A helical minibinder against a Paenibacillus Hpt domain

The target was an Hpt domain-containing protein from Paenibacillus, and the sequence used may represent only one domain of it. Hpt domains are helical modules that typically relay a phosphoryl group through a histidine in bacterial signalling.

Target sequence: MAELKKSKYKRLDMQAAIRRLGDNEVLYDTILHLFVNNHRSVSEEIRLELVAGNRESAIMAAHSFKGAALNVGVSELAGQADSIIRHITVAQLSAVQQLLNELDDQMKEFIELIVEANSK

The starting binder had 93 residues: DDDDDEALKKFVKKKLKKLRNKNKKFIKEKVKKGRKKLEKRLERLFDKYQKLVEENDDDDVYAIAQQGFILYVYAIGKDGDKKDLEKILSDII

A model of the two together, with the target as the first chain:
């Protein structure tokens, strides 16, 4: 947790998420672990749906990720998902590839920070 | 714009219904005493979040529903098998 507080992921966002869970850090750690396991490949999932022409499915995947990110208090990831949703919705698909690359990079960085925090 | 709001509402309603059914099964399988009372509380919680989905245009509606169900599932399952609890929570997240 200390390493996550040093990153660009704001400490106040994560503390607010823990407070919304009744100040239960064990539950928060569980939710955070499930977030990573369920969404670590979200950028690839969205990319594949767009390549297949399944725009609605891509949007739904991004909405699911955004909701989960808000629950764990990583508002920057949720904001990236929101930007992806907006660009898919208005068919600005050339911009979406760069946004997906950025989301992928941010997810990898976030996961590395979580792994480091757990591997003392 | 309106299509995005309807798609989000449909998605959240589907997720809420799926979660309702799983929680009902969990209560039925793991809770013998007081089960009817817990099932009634679950139905009221579902009705509450379904109303929020229908009345709210905010993209945060899904996160609010998830939060409510996380707390509800945790309260029921915190003293039970941790793997059972994590399996249900995984479906929410």
């Amino acid at each position: 947790m200390a390493e996550l507080k040093k990153s660009k992921y704001k400490r106040l966002d994560m503390q607010a998420a823990i407070r919304r869970l009744g100040d239960n850090e064990v539950l928060y750690d569980t939710i955070l672990h499930l977030f990573v396991n369920n969404h670590r490949s979200v950028s690839e999932e969205i990319r594949l749906e767009l390549v297949a022409g399944n725009r609605e499915s891509a949007i739904m995947a991004a909405h699911s990720f955004k909701g989960a990110a808000l629950n764990v208090g990583v508002s920057e990831l949720a904001g990236q998902a929101d930007s992806i949703i907006r660009h898919i919705t208005v068919a600005q698909l050339s911009a979406v590839q760069q946004l997906l690359n950025e989301l992928d990079d941010q997810m990898k960085e976030f996961i590395e920070l979580i792994v480091e925090a757990n591997s003392k | 714009d309106d299509d995005d709001d309807e798609a989000l509402k449909k998605f959240v309603k589907k997720k809420l219904k799926k979660l309702r059914n799983k929680n009902k099964k969990f209560i039925k399988e793991k809770v013998k005493k007081g089960r009817k009372k817990l099932e009634k509380r679950l139905e009221r919680l579902f009705d509450k979040y379904q109303k929020l989905v229908e009345e709210n245009d905010d993209d945060d509606v899904y996160a609010i529903a998830q939060q409510g169900f996380i707390l509800y599932v945790y309260a029921i399952g915190k003293d039970g098998d941790k793997k059972d609890l994590e399996k249900i929570l995984s479906d929410i997240i």

The site lay almost entirely on target helices. It included a nonpolar stretch formed by L21, L27, I31 and L34, bordered by R20 and N38, and a helical face running from M60 through H63 and G67 to N71. The binder met it with its first, third and fourth helices and its terminal I93. All structures and effects described here were computed, and none was measured by experiment. Every substitution was made in the binder, and each design was built on and compared with the best design so far.

The first design carried Q67→F, which was expected to hurt. In the binder's third helix, Q67 had rested against the target's R20 and hydrogen-bonded to its backbone. Phenylalanine cannot make that bond, and the complex could no longer be modelled reliably. Glutamine was retained.

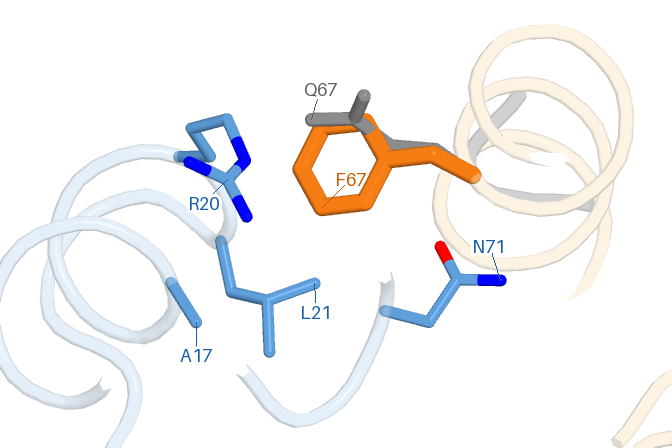
Q67→F beside target A17, R20, L21 and N71, with the old side chain gray, the new one orange and target residues blue. Only one of the repeated predictions is pictured each time, with dashes for its possible hydrogen bonds; the description keeps to bonds found in a majority of the models.

With Q67→R and I88→V, predicted affinity rose, and both were kept. R67 gave up the backbone bond but lay along the target's R20 and L21 and hydrogen-bonded to N71. A long chain with a polar tip plausibly suited this mixed surface, despite the like charge of R20. Position 88 had no steady target contact, and binder D4 left target T89. The new contacts point to arginine, although its effect was not isolated.

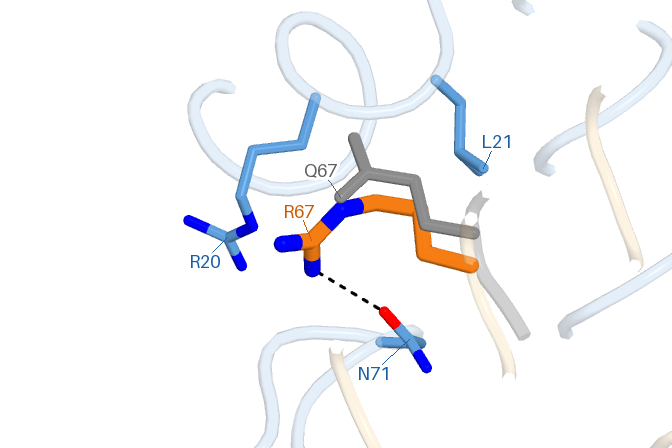
Q67→R with target R20, L21 and N71.

G80→V, in a binder loop, improved the modelled interface and was carried forward. Neither residue had a lasting contact with the target, although binder F11 gained one with target I59. Valine may have restricted the loop, but the contacts offer no direct explanation.

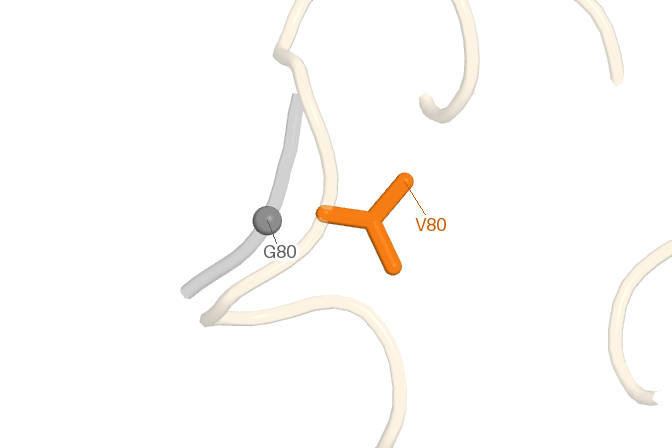
G80→V, with no target residue near enough to draw.

R41→E left predicted affinity about the same and was not adopted. This second-helix position stayed clear of the target, which probably explains why reversing its charge mattered so little. Elsewhere, binder K15 settled against target S64.

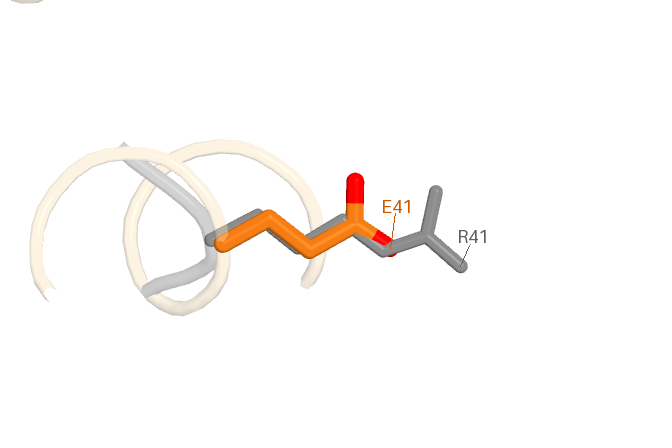
R41→E, with no target residue within drawing range.

The pair K15→L and R67→W was predicted to be very harmful. Leucine could not reproduce the hydrogen bond from K15 to the target's S64, and tryptophan put a rigid ring where arginine had reached R20, L21 and N71. No dependable binding arrangement emerged, and either change could have been responsible.

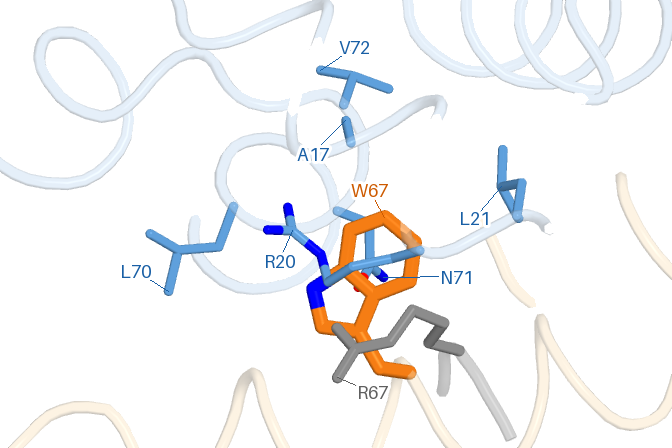
R67→W among target A17, R20, L21, L70, N71 and V72.

Predicted affinity fell with R67→Q and S90→Q. In the fourth helix, Q90 preserved serine's contact with target L34 and its hydrogen bonds to N38. Q67, however, touched only R20, having lost L21 and N71. The shorter reach at position 67 was therefore the likelier cause, and arginine stayed.

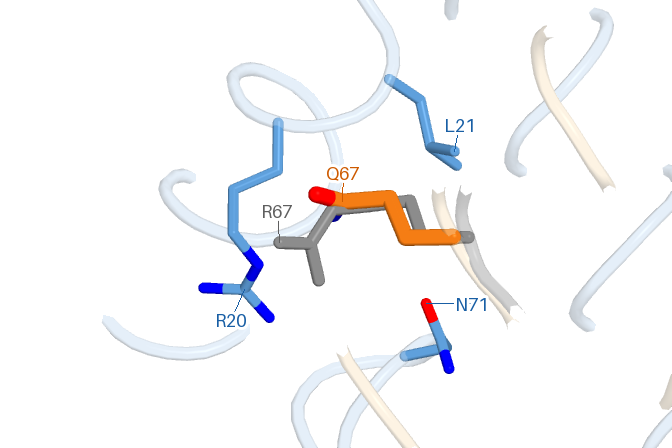
R67→Q with target R20, L21 and N71.

Y62→F together with I93→R was expected to reduce affinity greatly. Y62 had leaned on the target's H63, while I93 had nestled among I31, L34 and F35. Losing a hydroxyl seems milder than bringing a charge into that nonpolar patch, but the complex became too uncertain to confirm this reading.

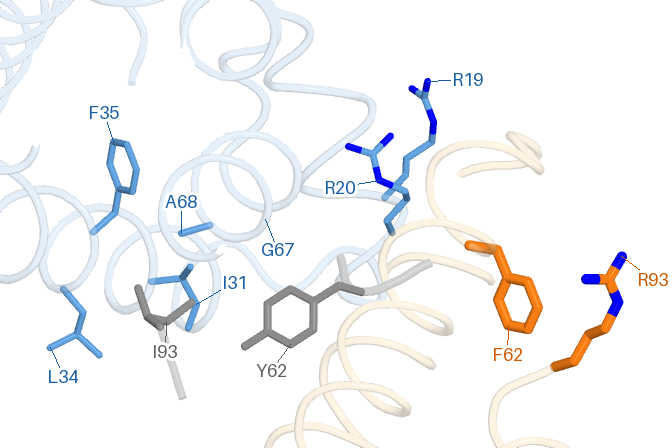
I93→R and Y62→F laid onto the earlier design's pose, with target R19, R20, I31, L34, F35, G67 and A68.

R67→W was next tried alone, and the modelled interface deteriorated sharply. Arginine's contacts with target R20, L21 and N71 gave way to no credible arrangement, so tryptophan was sufficient to account for its earlier result alongside K15→L. Taken with phenylalanine, it suggested that this position accommodates a flexible polar chain much better than an aromatic ring.

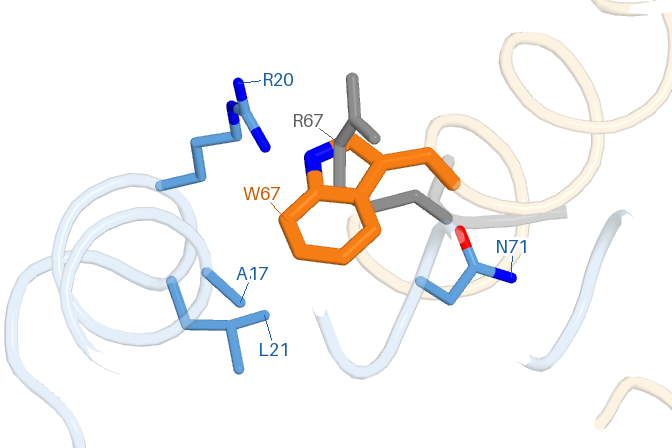
R67→W beside target A17, R20, L21 and N71.

A design with A63→S and S90→H was expected to hurt badly. Binder A63 had fitted against the target's G67 and L70, with a backbone hydrogen bond to N71, and S90 had engaged L34 and N38. A hydroxyl in the first snug spot or a ring in the second may have interfered, but the binder could not be placed with enough certainty to tell.

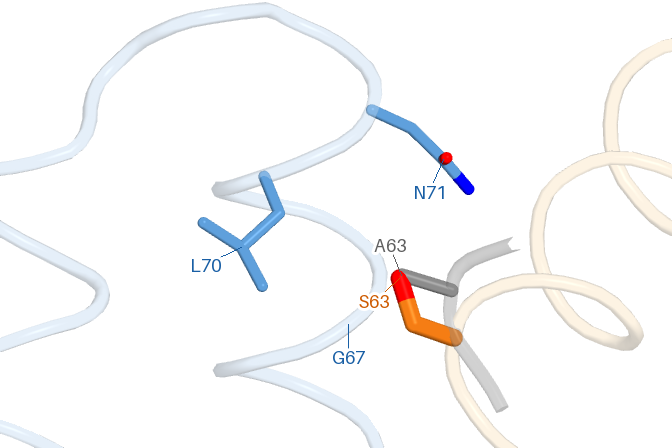
A63→S against target G67, L70 and N71.

D4→E, L71→K and Y72→F were together predicted to be harmless, though no better, and were set aside. The longer E4 reached target T89, and position 72 remained out of contact. K71 kept leucine's contact with target L21, presumably through its methylene groups, and added a hydrogen bond to the backbone of R20. Extra contacts thus did not guarantee a predicted gain.

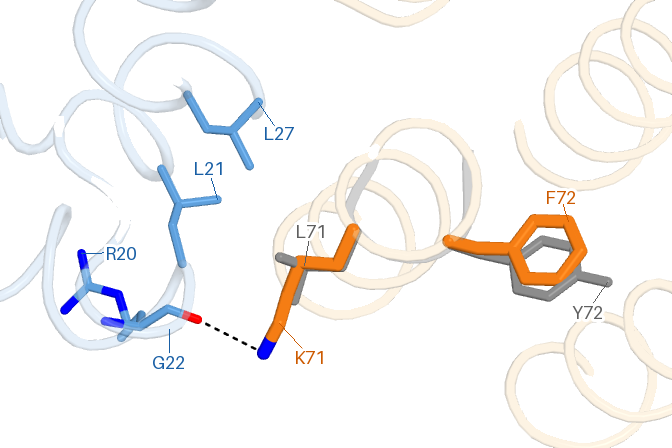
L71→K and Y72→F with target R20, L21, G22 and L27.

With Y62→L, E86→T and I93→Y, predicted affinity fell steeply. Y93 kept isoleucine's partners and extended to the target's A68, N71 and V72, hydrogen-bonding to the A68 backbone. Meanwhile L62 left H63 and only grazed S64, T86 lost T30, and binder K15 and Q66 lost hydrogen bonds to S64 and the A68 backbone. Tyrosine may have displaced its neighbours, or the two smaller residues may have cost more than it added.

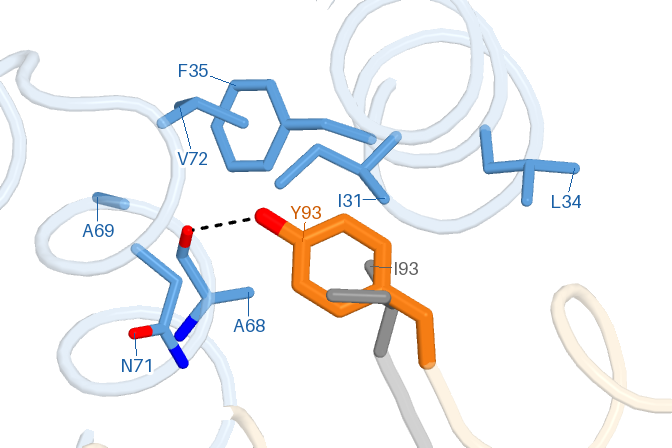
I93→Y among target I31, L34, F35, A68, A69, N71 and V72.

The combination of D1→S, F11→W and D60→E was expected to enhance affinity and became the best design so far. In the first helix, F11 had touched the target's I59 and M60, whereas W11 spread across M60, H63 and S64. Position 1 made no steady contact, and E60 merely brushed target L70. The broader ring was the most plausible, though unproven, source of the gain, which came despite the loss of the bonds from K15 to S64 and from Q66 to the A68 backbone.

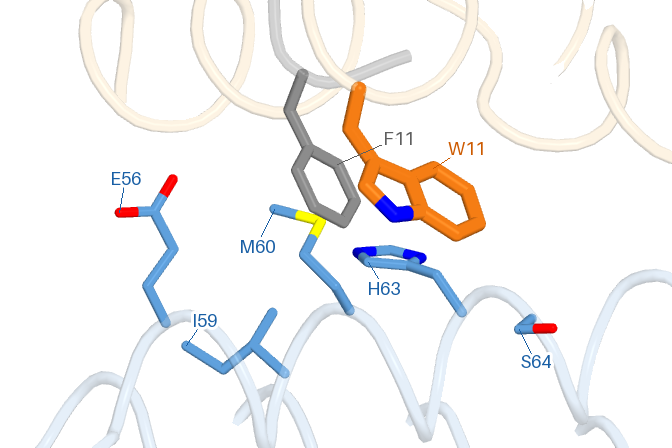
F11→W with target E56, I59, M60, H63 and S64.

The modelled interface deteriorated greatly with L8→A and Y62→R. Binder L8 had covered the target's H63, which alanine scarcely reached. R62 lost tyrosine's light contacts with S64 and G67, and binder A63 and E86 came away from G67 and T30. Thinner packing along this target helix probably contributed, although the two substitutions could not be separated.

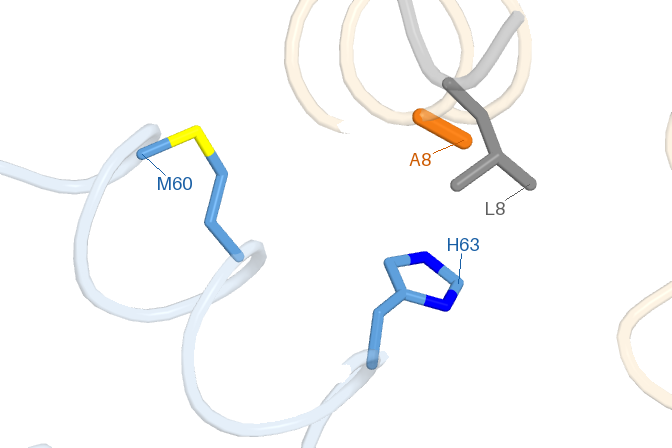
L8→A near target M60 and H63.

L19→F and K78→Q were predicted to be helpful, and both were carried forward. Neither position, one in the first helix and the other in a loop, held a contact with the target before or after. An effect on the binder's own fold is possible, but the contacts leave the gain unexplained.

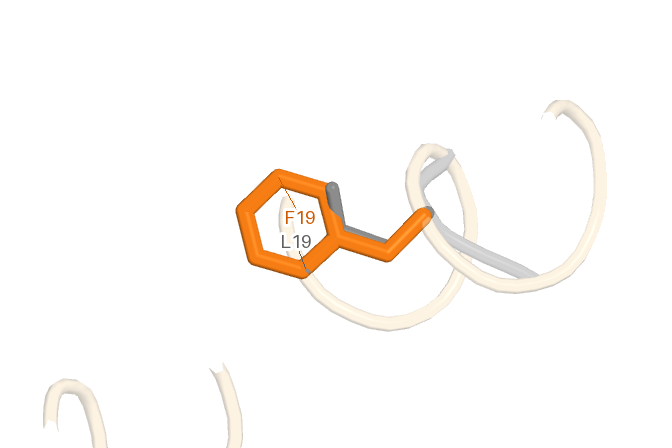
L19→F, with no target residue close enough to show.

A63→K, Q66→R and E86→D were expected to reduce affinity severely. Two long, positive chains replaced binder residues that had both hydrogen-bonded to the target's N71, and the acid that had touched T30 was shortened. Crowding near target G67 and L70 is a reasonable guess, as no trustworthy complex was obtained.

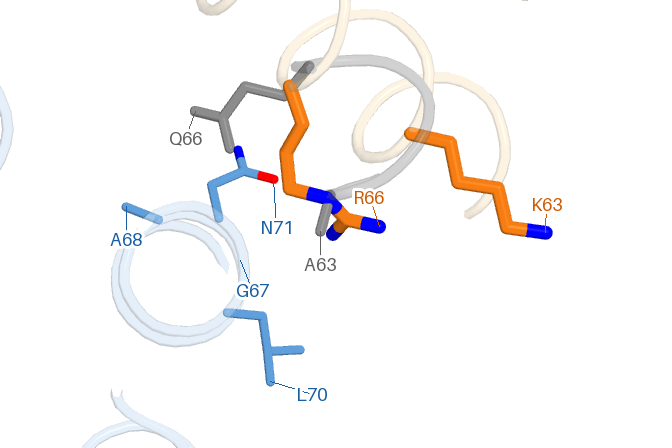
Q66→R and A63→K with target G67, A68, L70 and N71.

Predicted affinity dropped far with W11→I and Y74→L. I11 touched the target's I59 and M60 but not H63 or S64, and L74 kept L27 but lost N24. Binder E86 and I93 also left T30 and A68, though I93 gained F35. Both substitutions traded a broad ring for a smaller aliphatic group, so reduced coverage was a likely cause, with neither share known.

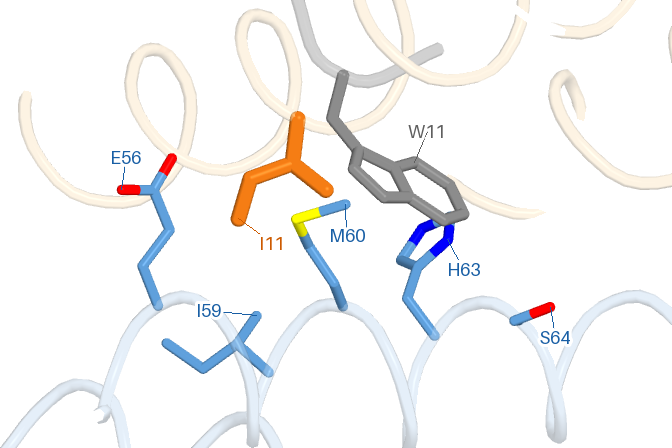
W11→I with target E56, I59, M60, H63 and S64.

Q66→F on its own was predicted to be strongly harmful. Glutamine had hydrogen-bonded to the target's N71, while phenylalanine found no stable partner. Binder S90 also lost L34, and I93 exchanged A68 for F35. The amide apparently supplied a polar match that nonpolar bulk could not replace.

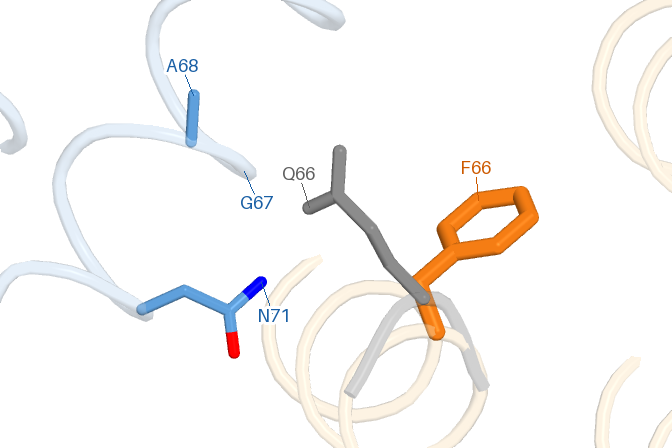
Q66→F beside target G67, A68 and N71.

With A63→V, R67→N and L71→V, the modelled interface deteriorated severely, and the binder had no reliable placement. Valine added bulk where A63 had met the target's G67 and L70, while the other two substitutions shortened chains that had reached L21. Any of these could have disturbed the seating of the third helix.

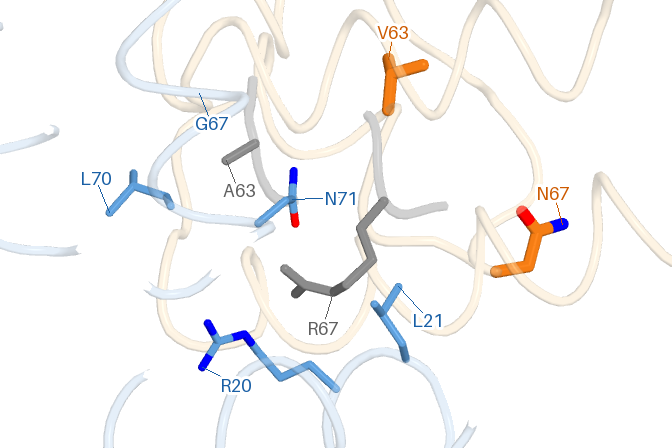
R67→N and A63→V laid onto the earlier design's pose, with target R20, L21, G67, L70 and N71.

The best design overall was the one that introduced L19→F and K78→Q, having inherited Q67→R, I88→V, G80→V, D1→S, F11→W and D60→E. Its interface was modelled with confidence, and its predicted affinity was far above that of the starting binder.

Final sequence: SDDDDEALKKWVKKKLKKFRNKNKKFIKEKVKKGRKKLEKRLERLFDKYQKLVEENDDDEVYAIAQRGFILYVYAIGQDVDKKDLEKVLSDII

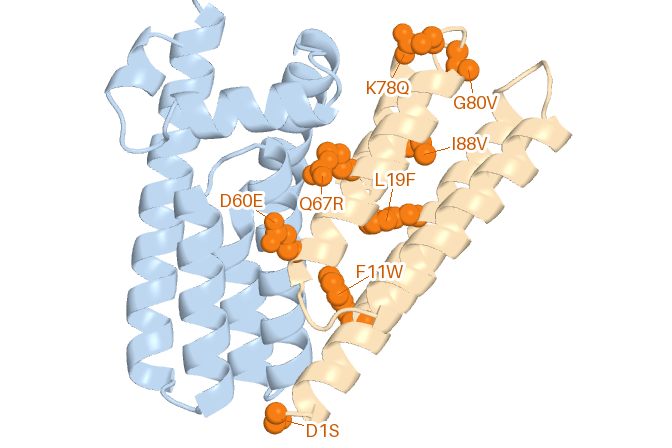
The final complex, with the target pale blue, the binder pale orange and the side chains that differ from the start as orange spheres.

Against this target, the predictions favored a third helix that presented Q66 and the long, flexible R67 to the target's N71, with the arginine also lying along R20 and L21. They favored a small A63 against target G67 and L70, and broad coverage of M60, H63 and S64 by binder L8 and W11. Binder I70, L71 and Y74 covered L21, N24 and L27, with lysine apparently tolerated at 71. The interface was completed by Y62 at target G67, D59 in a salt bridge with K66, E86 at T30, S90 at L34 and N38, and the nonpolar I93 at L34 and A68.

The clearest things to avoid, according to the predictions, were aromatic rings at binder positions 66 and 67. Enlarging A63, shrinking L8, W11 or Y74, and replacing Y62, E86 or I93 were also disfavored, but only in combinations, so those cautions are less certain. Positions away from the target brought some predicted gains as well, for reasons the contacts did not reveal.